A tyrosine projects from a helix of the bacteriocin immunity protein of Secundilactobacillus kimchicus, offering a ring to pack against and a hydroxyl for hydrogen bonds. The surface around it is the target here, and the binder is a nanobody. Every structure described, and every effect on binding, is predicted by computation rather than measured.

The target sequence is: MEVTKEQLNQLVDKAVEEKLSAMVDKPKRPREWTKLSQEIENHLSHFGNPDAYQLKNSINTILRIKLHVRNVYQINSSNINEARKIVQGLLNTI

The starting nanobody is: QVQLQESGGGLVAAGGSLRLSCAASGNTSSLFEMGWYRQAPGKERELVASIRIYGYANYADSVKGRFTISRDNAKNTVYLAMASLKPEDTAVYYCAAVDEDNDDYDDDGYPNFQYWGQGTQVTVSS

This is the structural model for those sequences.
Amino acid sequence: MEVTKEQLNQLVDKAVEEKLSAMVDKPKRPREWTKLSQEIENHLSHFGNPDAYQLKNSINTILRIKLHVRNVYQINSSNINEARKIVQGLLNTI
Amino acid sequence: QVQLQESGGGLVAAGGSLRLSCAASGNTSSLFEMGWYRQAPGKERELVASIRIYGYANYADSVKGRFTISRDNAKNTVYLAMASLKPEDTAVYYCAAVDEDNDDYDDDGYPNFQYWGQGTQVTVSS
């Protein structure tokens, strides 16, 4: 199927609006994620940089993928138990 | 939608001290790291110091032992205490910050910063 000029313009407009919205309206950091993130950071405090950055980024990436979320601010009461299980497994190996 | 406002720059004699401040406003609850970069005329912007939300700090080799970064999370403000200043510290100093959900890292594993202030001039005279 060929994309018409109008369909392309609509796709571009949507992408621009989504990027602008992401720049303006950051999701509120859920309390459940805040607690888990602080626990992760505390566990990582014994690593130097850049190892600590790389480990935190890797944990966040694995969580996004395994929980099927776009960002860690979607980790909340509905999925925090699964998130903690994933994090516990990861922290046990590092 | 985070705005960063630097203050504390100015002219100081070699061997002197300055303290830079950077206040963040807007959607600041998720700022993971804040820090300072500087750019001297004809040079590339370079990291000076940065600090994570729980207080772990990074320093460029050229400022270790002379500069101290600190952070007040309640005020969303980062400070750079600069001591034993040298003429080579002359530069525009930029406040920068990055969101916790950032996945943009450089080849050395450090985060690429997302938010930038307008900069404050520091001039160290001999």

Numbering runs sequentially along each chain, not by an antibody scheme. Initially, binder Phe32, Glu33, Arg52, Asn58, Tyr110 and Pro111 surround that tyrosine, target Tyr53, while an acidic stretch of CDR3 meets target Arg29, Lys56, Arg64 and Tyr73. Each variant is made from, and compared with, the best design so far, called the reference.

Arg52Thr replaces a CDR2 arginine that hydrogen-bonds to target Asn49 and rests against Tyr53. The variant scores below the reference and is dropped. It has no reliable pose; threonine may be too short to keep those contacts.

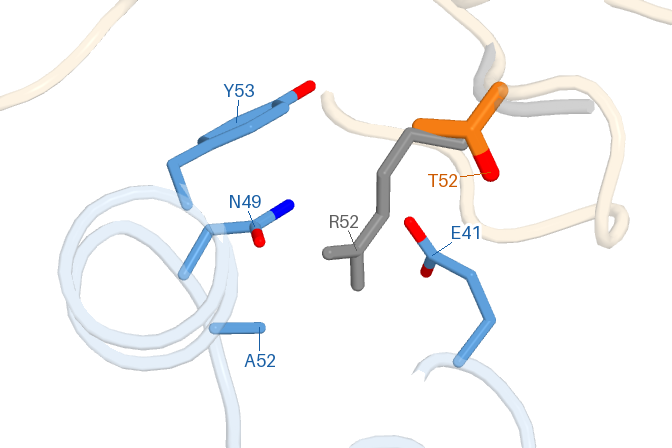
Arg52Thr overlaid on the reference pose, with the old side chain gray, the new one orange, and target Asn49, Ala52 and Tyr53 blue. These views use one predicted model apiece and draw its polar contacts as dashes; the discussion ignores those that don't recur across predictions.

Ser30Gly removes a CDR1 side chain that lies against target Tyr73. The mutation is expected to enhance affinity and enters the reference. Glycine only grazes target Arg29 and Tyr73. Binder Ser29 gains a backbone hydrogen bond to Arg29, while binder Asp101 loses one to Tyr73. A smaller, more flexible residue may let the loop settle better.

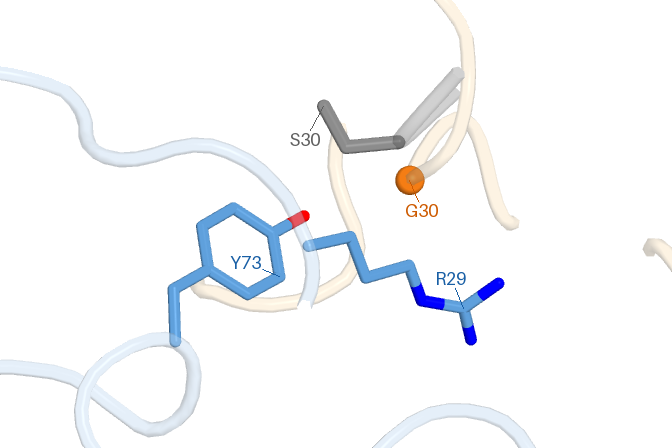
Ser30Gly beside target Arg29 and Tyr73.

Ser29Ala+Asp99Pro+Glu100Asp alters the serine bonded to target Arg29 and two CDR3 acids. Asp99 pairs with target Lys26 and hydrogen-bonds to Tyr73; Glu100 forms salt bridges with target Arg29 and Lys56 and hydrogen bonds with Trp33 and Ser37. The predicted loss is large, and no dependable pose emerges. Disturbing this polar network is a plausible cause, though the mutations cannot be separated.

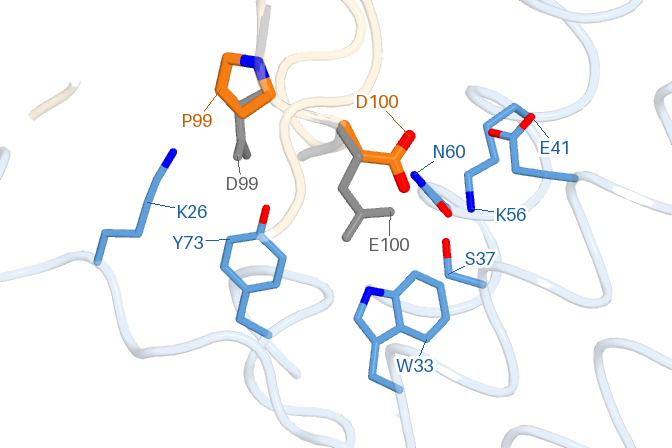
Asp99Pro+Glu100Asp overlaid on the reference pose near target Lys26, Trp33, Lys56 and Tyr73.

Asp99Gln alone changes the partner of target Lys26 and Tyr73. It is far inferior by the score, with its placement unresolved. Glutamine can hydrogen-bond but is longer and neutral, which suggests that a compact negative charge matters here.

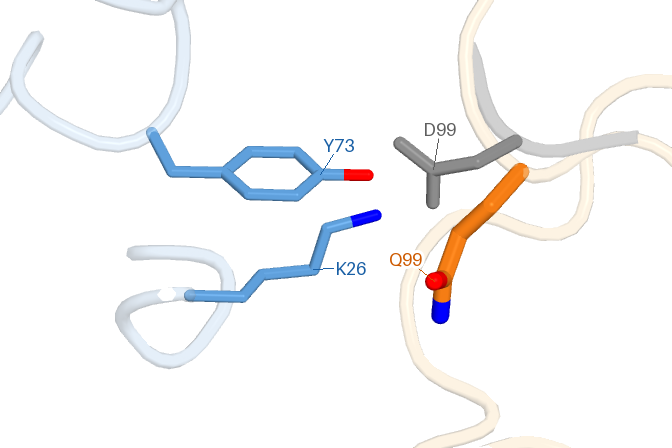
Asp99Gln overlaid on the reference pose beside target Lys26 and Tyr73.

In Arg52Glu+Asp101Glu+Tyr115Gly, the original arginine touches target Ala52, the CDR3 aspartate pairs with target Arg64 and bonds to the Val72 backbone, and the tyrosine has no steady target contact. Affinity is expected to fall sharply. Without a trustworthy pose, charge reversal, a longer acid and lost loop support all remain possible explanations.

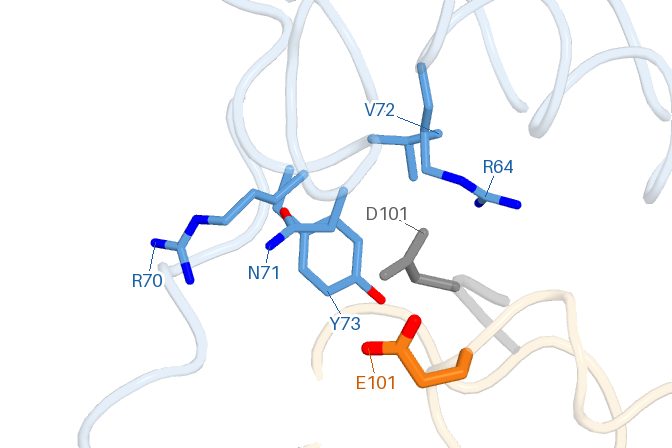
Asp101Glu overlaid on the reference pose near target Arg64, Asn71 and Val72.

Gly30Lys puts a long cationic side chain where glycine brushes target Arg29 and Tyr73. The result is a predicted loss, with an uncertain pose. Lysine may crowd the loop or be repelled by this basic patch.

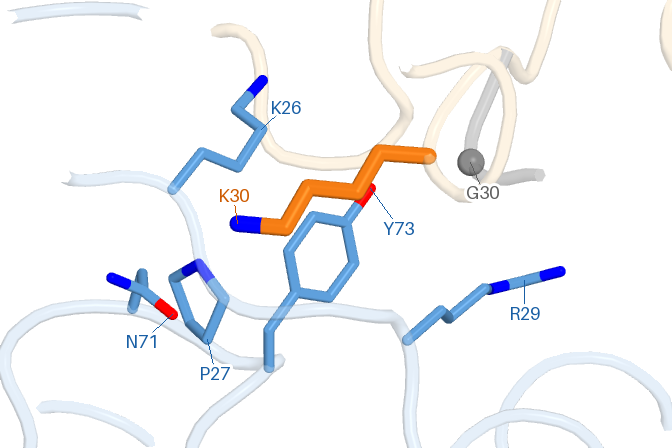
Gly30Lys overlaid on the reference pose near target Lys26, Arg29 and Tyr73.

Gly109Ser changes a CDR3 residue in slight contact with target Pro50, Tyr53 and Gln54. This variant scores below the reference and cannot be placed reliably. Such light contacts explain little; the loop may need glycine's backbone freedom.

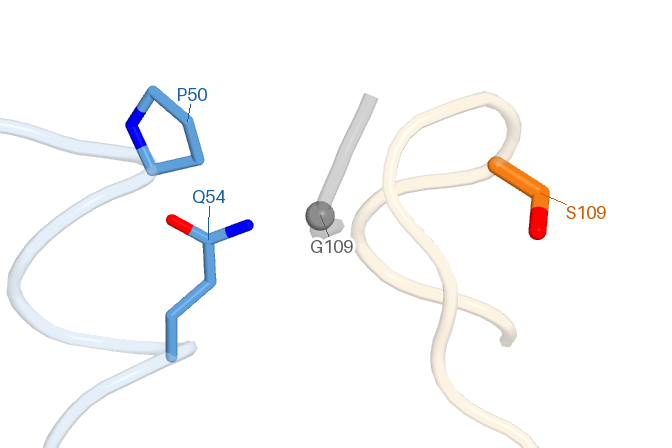
Gly109Ser overlaid on the reference pose beside target Pro50 and Gln54.

Ser29Gln+Tyr54Thr+Tyr56Ser replaces the serine bonded to target Arg29 and two CDR2 rings, the first against target Gln38 and Glu41, the second against Asn49. The score is essentially unchanged, and the reference stays. Gln29 lies along target Arg29, Thr54 still meets Glu41, and Ser56 hardly reaches Asn49. Neither ring appears indispensable, although opposing effects could cancel.

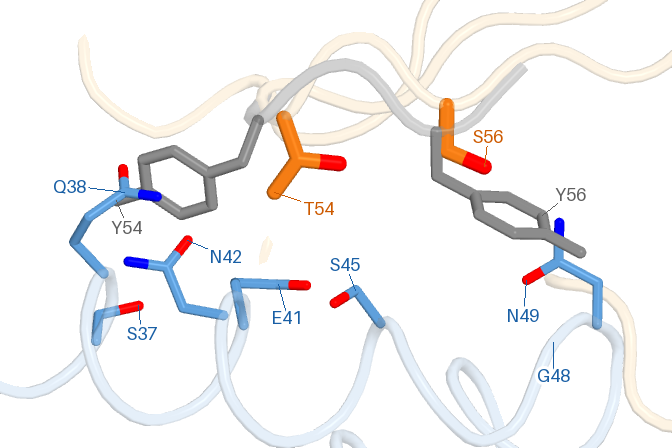
Tyr54Thr+Tyr56Ser near target Gln38, Glu41 and Asn49.

Asp101Ser exchanges the acid that pairs with target Arg64 and contacts Asn71 and Val72 for a small neutral residue. It is expected to reduce affinity. No convincing pose is found, but weaker attraction to a basic surface is a reasonable inference.

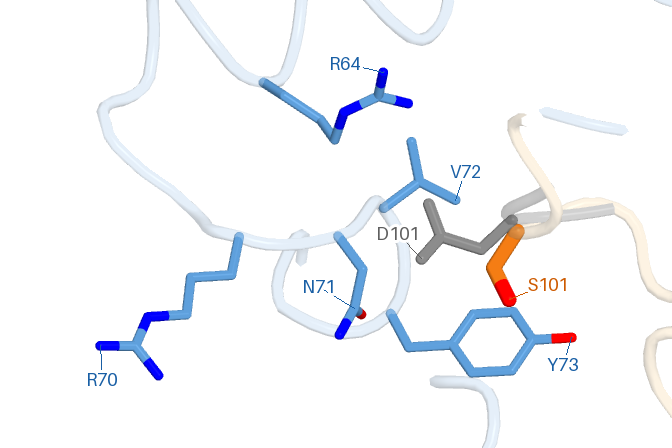
Asp101Ser near target Arg64, Asn71 and Val72.

Phe32Tyr+Glu100Asp adds a hydroxyl to the CDR1 ring against target Tyr53 and shortens the acid bridging target Arg29 and Lys56. The pair scores far below the reference and lacks a settled pose. The shorter acid may fail to span its partners in this setting, but neither mutation is isolated.

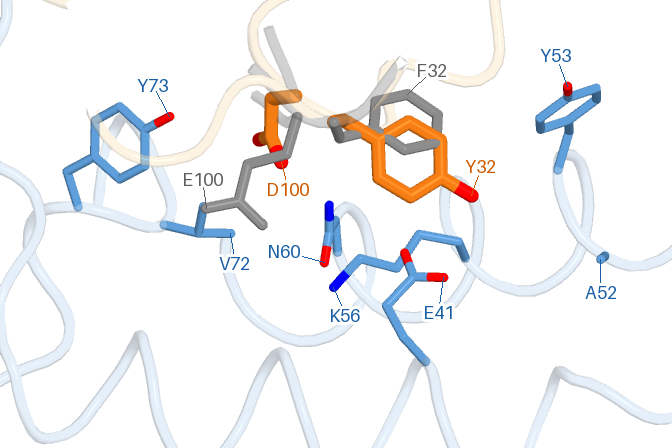
Phe32Tyr+Glu100Asp overlaid on the reference pose near target Glu41, Tyr53 and Lys56.

Ser50Tyr+Tyr54Asp acts on CDR2, where the serine skims target Tyr53 and the tyrosine covers target Gln38 and Glu41. A large predicted loss follows, with no reliable geometry. The new ring may crowd Tyr53, and the new acid may repel Glu41.

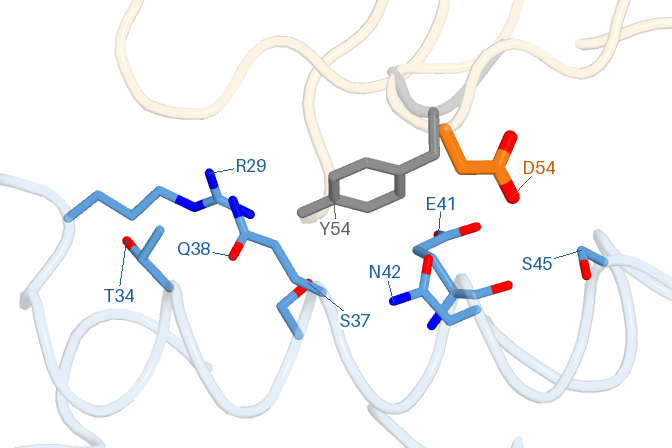
Tyr54Asp overlaid on the reference pose near target Gln38, Glu41 and Asn42.

Ser29Asp+Phe32Tyr changes the CDR1 serine with a backbone bond to target Arg29 and the ring against target Tyr53. Far superior by the score, it becomes the reference. Binder Tyr32 keeps the Tyr53 contact, hydrogen-bonds to target Glu41 and also meets Lys56. Asp29 rests against target Arg29, and Gly30 gains a backbone hydrogen bond to target Tyr73. Both the hydroxyl and the complementary charge may contribute. Phe32Tyr has now had opposite outcomes with different companions.

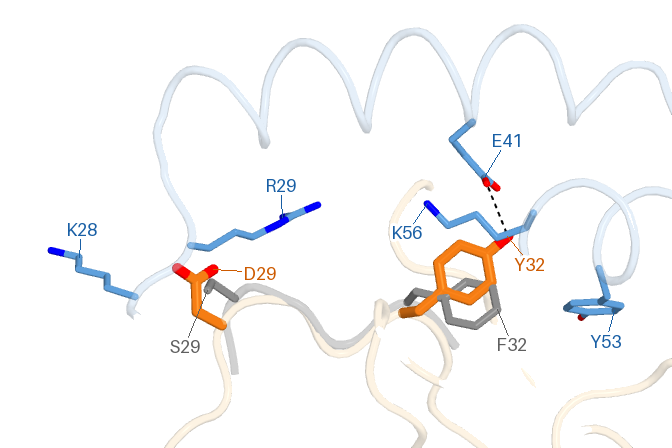
Ser29Asp+Phe32Tyr with target Arg29, Glu41, Tyr53 and Lys56.

Tyr54Gln+Pro111Phe replaces the ring on target Gln38 and Glu41 and the CDR3 proline on target Tyr53. It is expected to reduce affinity greatly. Binder Gln54 hydrogen-bonds to target Asn42, and Phe111 touches target Tyr53 and Asn57. Binder Arg52 gains bonds to the target backbone but leaves Tyr53, while Gly30 and Asn58 lose their bonds to target Tyr73 and Asn49, respectively. A bulky ring in place of rigid proline may unsettle the cluster around Tyr53.

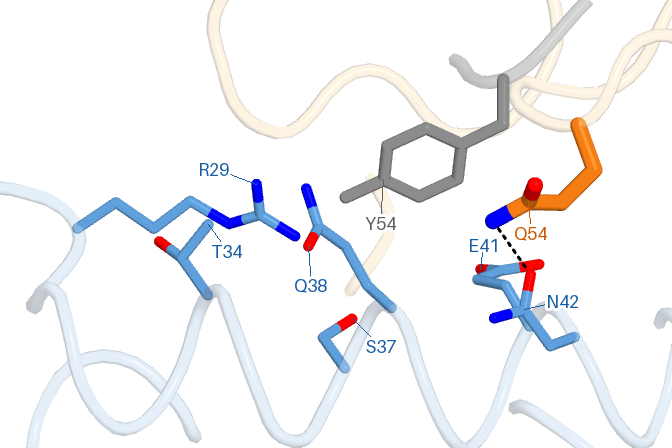
Tyr54Gln near target Gln38, Glu41 and Asn42.

Asn27Gln+Glu33Val+Glu100Ile alters a CDR1 contact with target Lys26, a CDR1 hydrogen bond to Tyr53, and the CDR3 salt bridges to Arg29 and Lys56. The variant scores far below the reference. The pose shifts: Gln27 has no steady contact, Val33 merely leans on target Tyr53, and Ile100 lies against target Ser37 and Glu41. Other CDR1 contacts also disappear. Hydrocarbon side chains probably cannot substitute for the polar bonds that orient the binder.

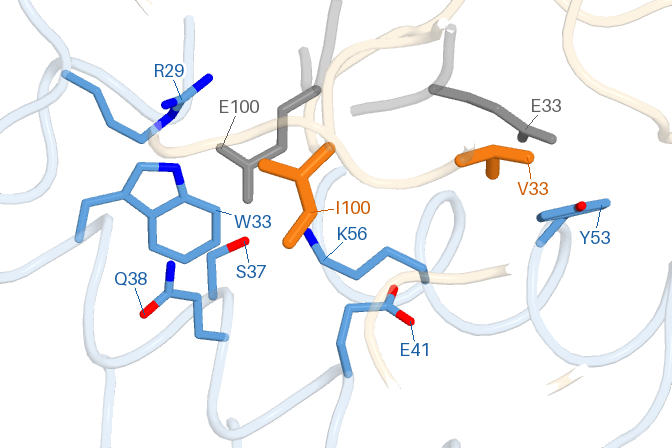
Glu33Val+Glu100Ile near target Arg29, Ser37, Glu41, Tyr53 and Lys56.

Ile53Ser+Glu100Asp+Asp108Tyr shortens the same bridging acid and changes two residues that only graze the target, Ile53 of CDR2 at Arg29 and Asp108 of CDR3 at Pro50. The outcome is a predicted gain, and all three are carried forward. Ser53 hydrogen-bonds to target Glu41, while Tyr108 remains peripheral. Asp100 keeps target Arg29, Trp33 and Ser37 and adds a hydrogen bond to Tyr73, but trades the Lys56 salt bridge for a backbone bond and sits near the like charge of Glu41.

Elsewhere, binder Asn27 bonds to target Arg29, and Arg52 to the backbone of target Leu44 and Phe47. Binder Asp29 leaves Arg29, and Gly30 and Tyr32 lose their bonds to Tyr73 and Glu41. Because Glu100Asp also appears in two heavy predicted losses, its fit may depend on this rearranged network.

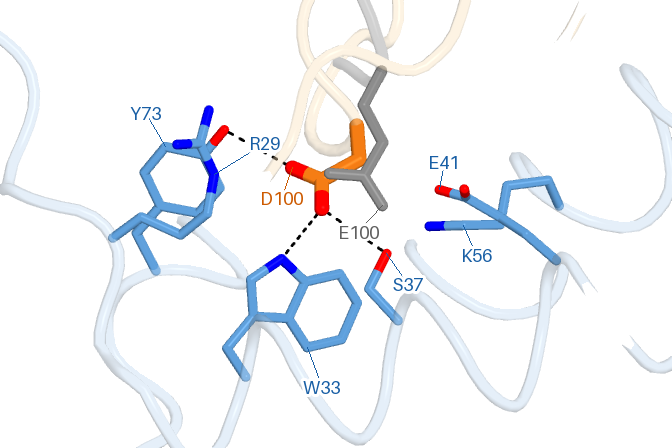
Glu100Asp among target Arg29, Trp33, Ser37, Glu41, Lys56 and Tyr73.

Gly30Lys+Asp100Glu replaces the glycine lightly touching target Arg29 and lengthens the acid held by target Arg29, Trp33, Ser37 and Tyr73. It is far inferior by the score, and its pose is undetermined. Lysine is the likelier cause, having scored poorly alone, though glutamate may also suit the rearranged site less well.

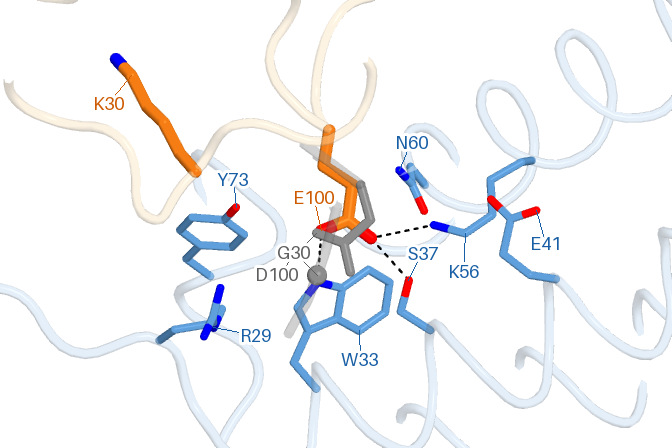
Gly30Lys+Asp100Glu near target Arg29, Trp33, Ser37 and Tyr73.

The best design overall is therefore Ser29Asp+Ser30Gly+Phe32Tyr+Ile53Ser+Glu100Asp+Asp108Tyr. It scores far above the start, and its interface is predicted with confidence.

Its sequence is: QVQLQESGGGLVAAGGSLRLSCAASGNTDGLYEMGWYRQAPGKERELVASIRSYGYANYADSVKGRFTISRDNAKNTVYLAMASLKPEDTAVYYCAAVDDDNDDYDDYGYPNFQYWGQGTQVTVSS

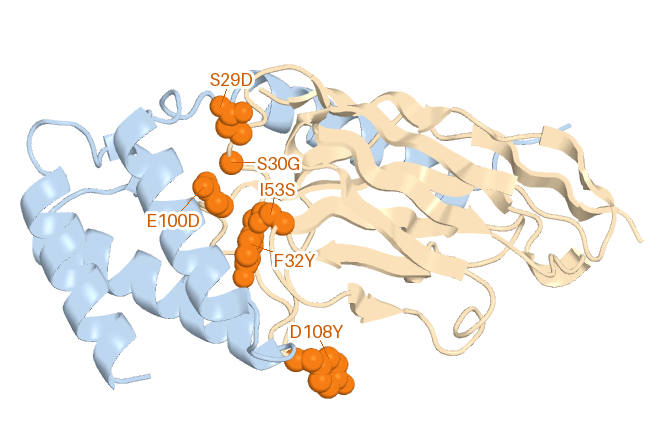
The final complex, with the target pale blue, the binder pale orange and the side chains that differ from the start as orange spheres.

The predictions favor a binder that faces the target's basic patch with acids at positions 99 to 101. In the final model, Asp99 pairs with target Lys26 and Arg29, and Asp101 with Lys26. Position 100 takes a carboxylate that reaches target Arg29, Trp33 and Ser37, either glutamate or aspartate depending on the other mutations present.

Around target Tyr53, they favor packing by binder Tyr32, Tyr105, Tyr110 and Pro111, hydrogen bonds from Glu33 and Asn58, and a long arginine at 52, though only the arginine is tested alone. Glycine is preferred at binder position 30, while Asp29, Tyr32 and Ser53 are supported only in combination, and positions 54 and 56 appear to tolerate small neutral polar residues. The predictions disfavor neutralizing the CDR3 acids, lysine at 30 and serine at 109. Less certainly, they also count against large rings at 50 or 111 and an acid at 54, beside target Glu41.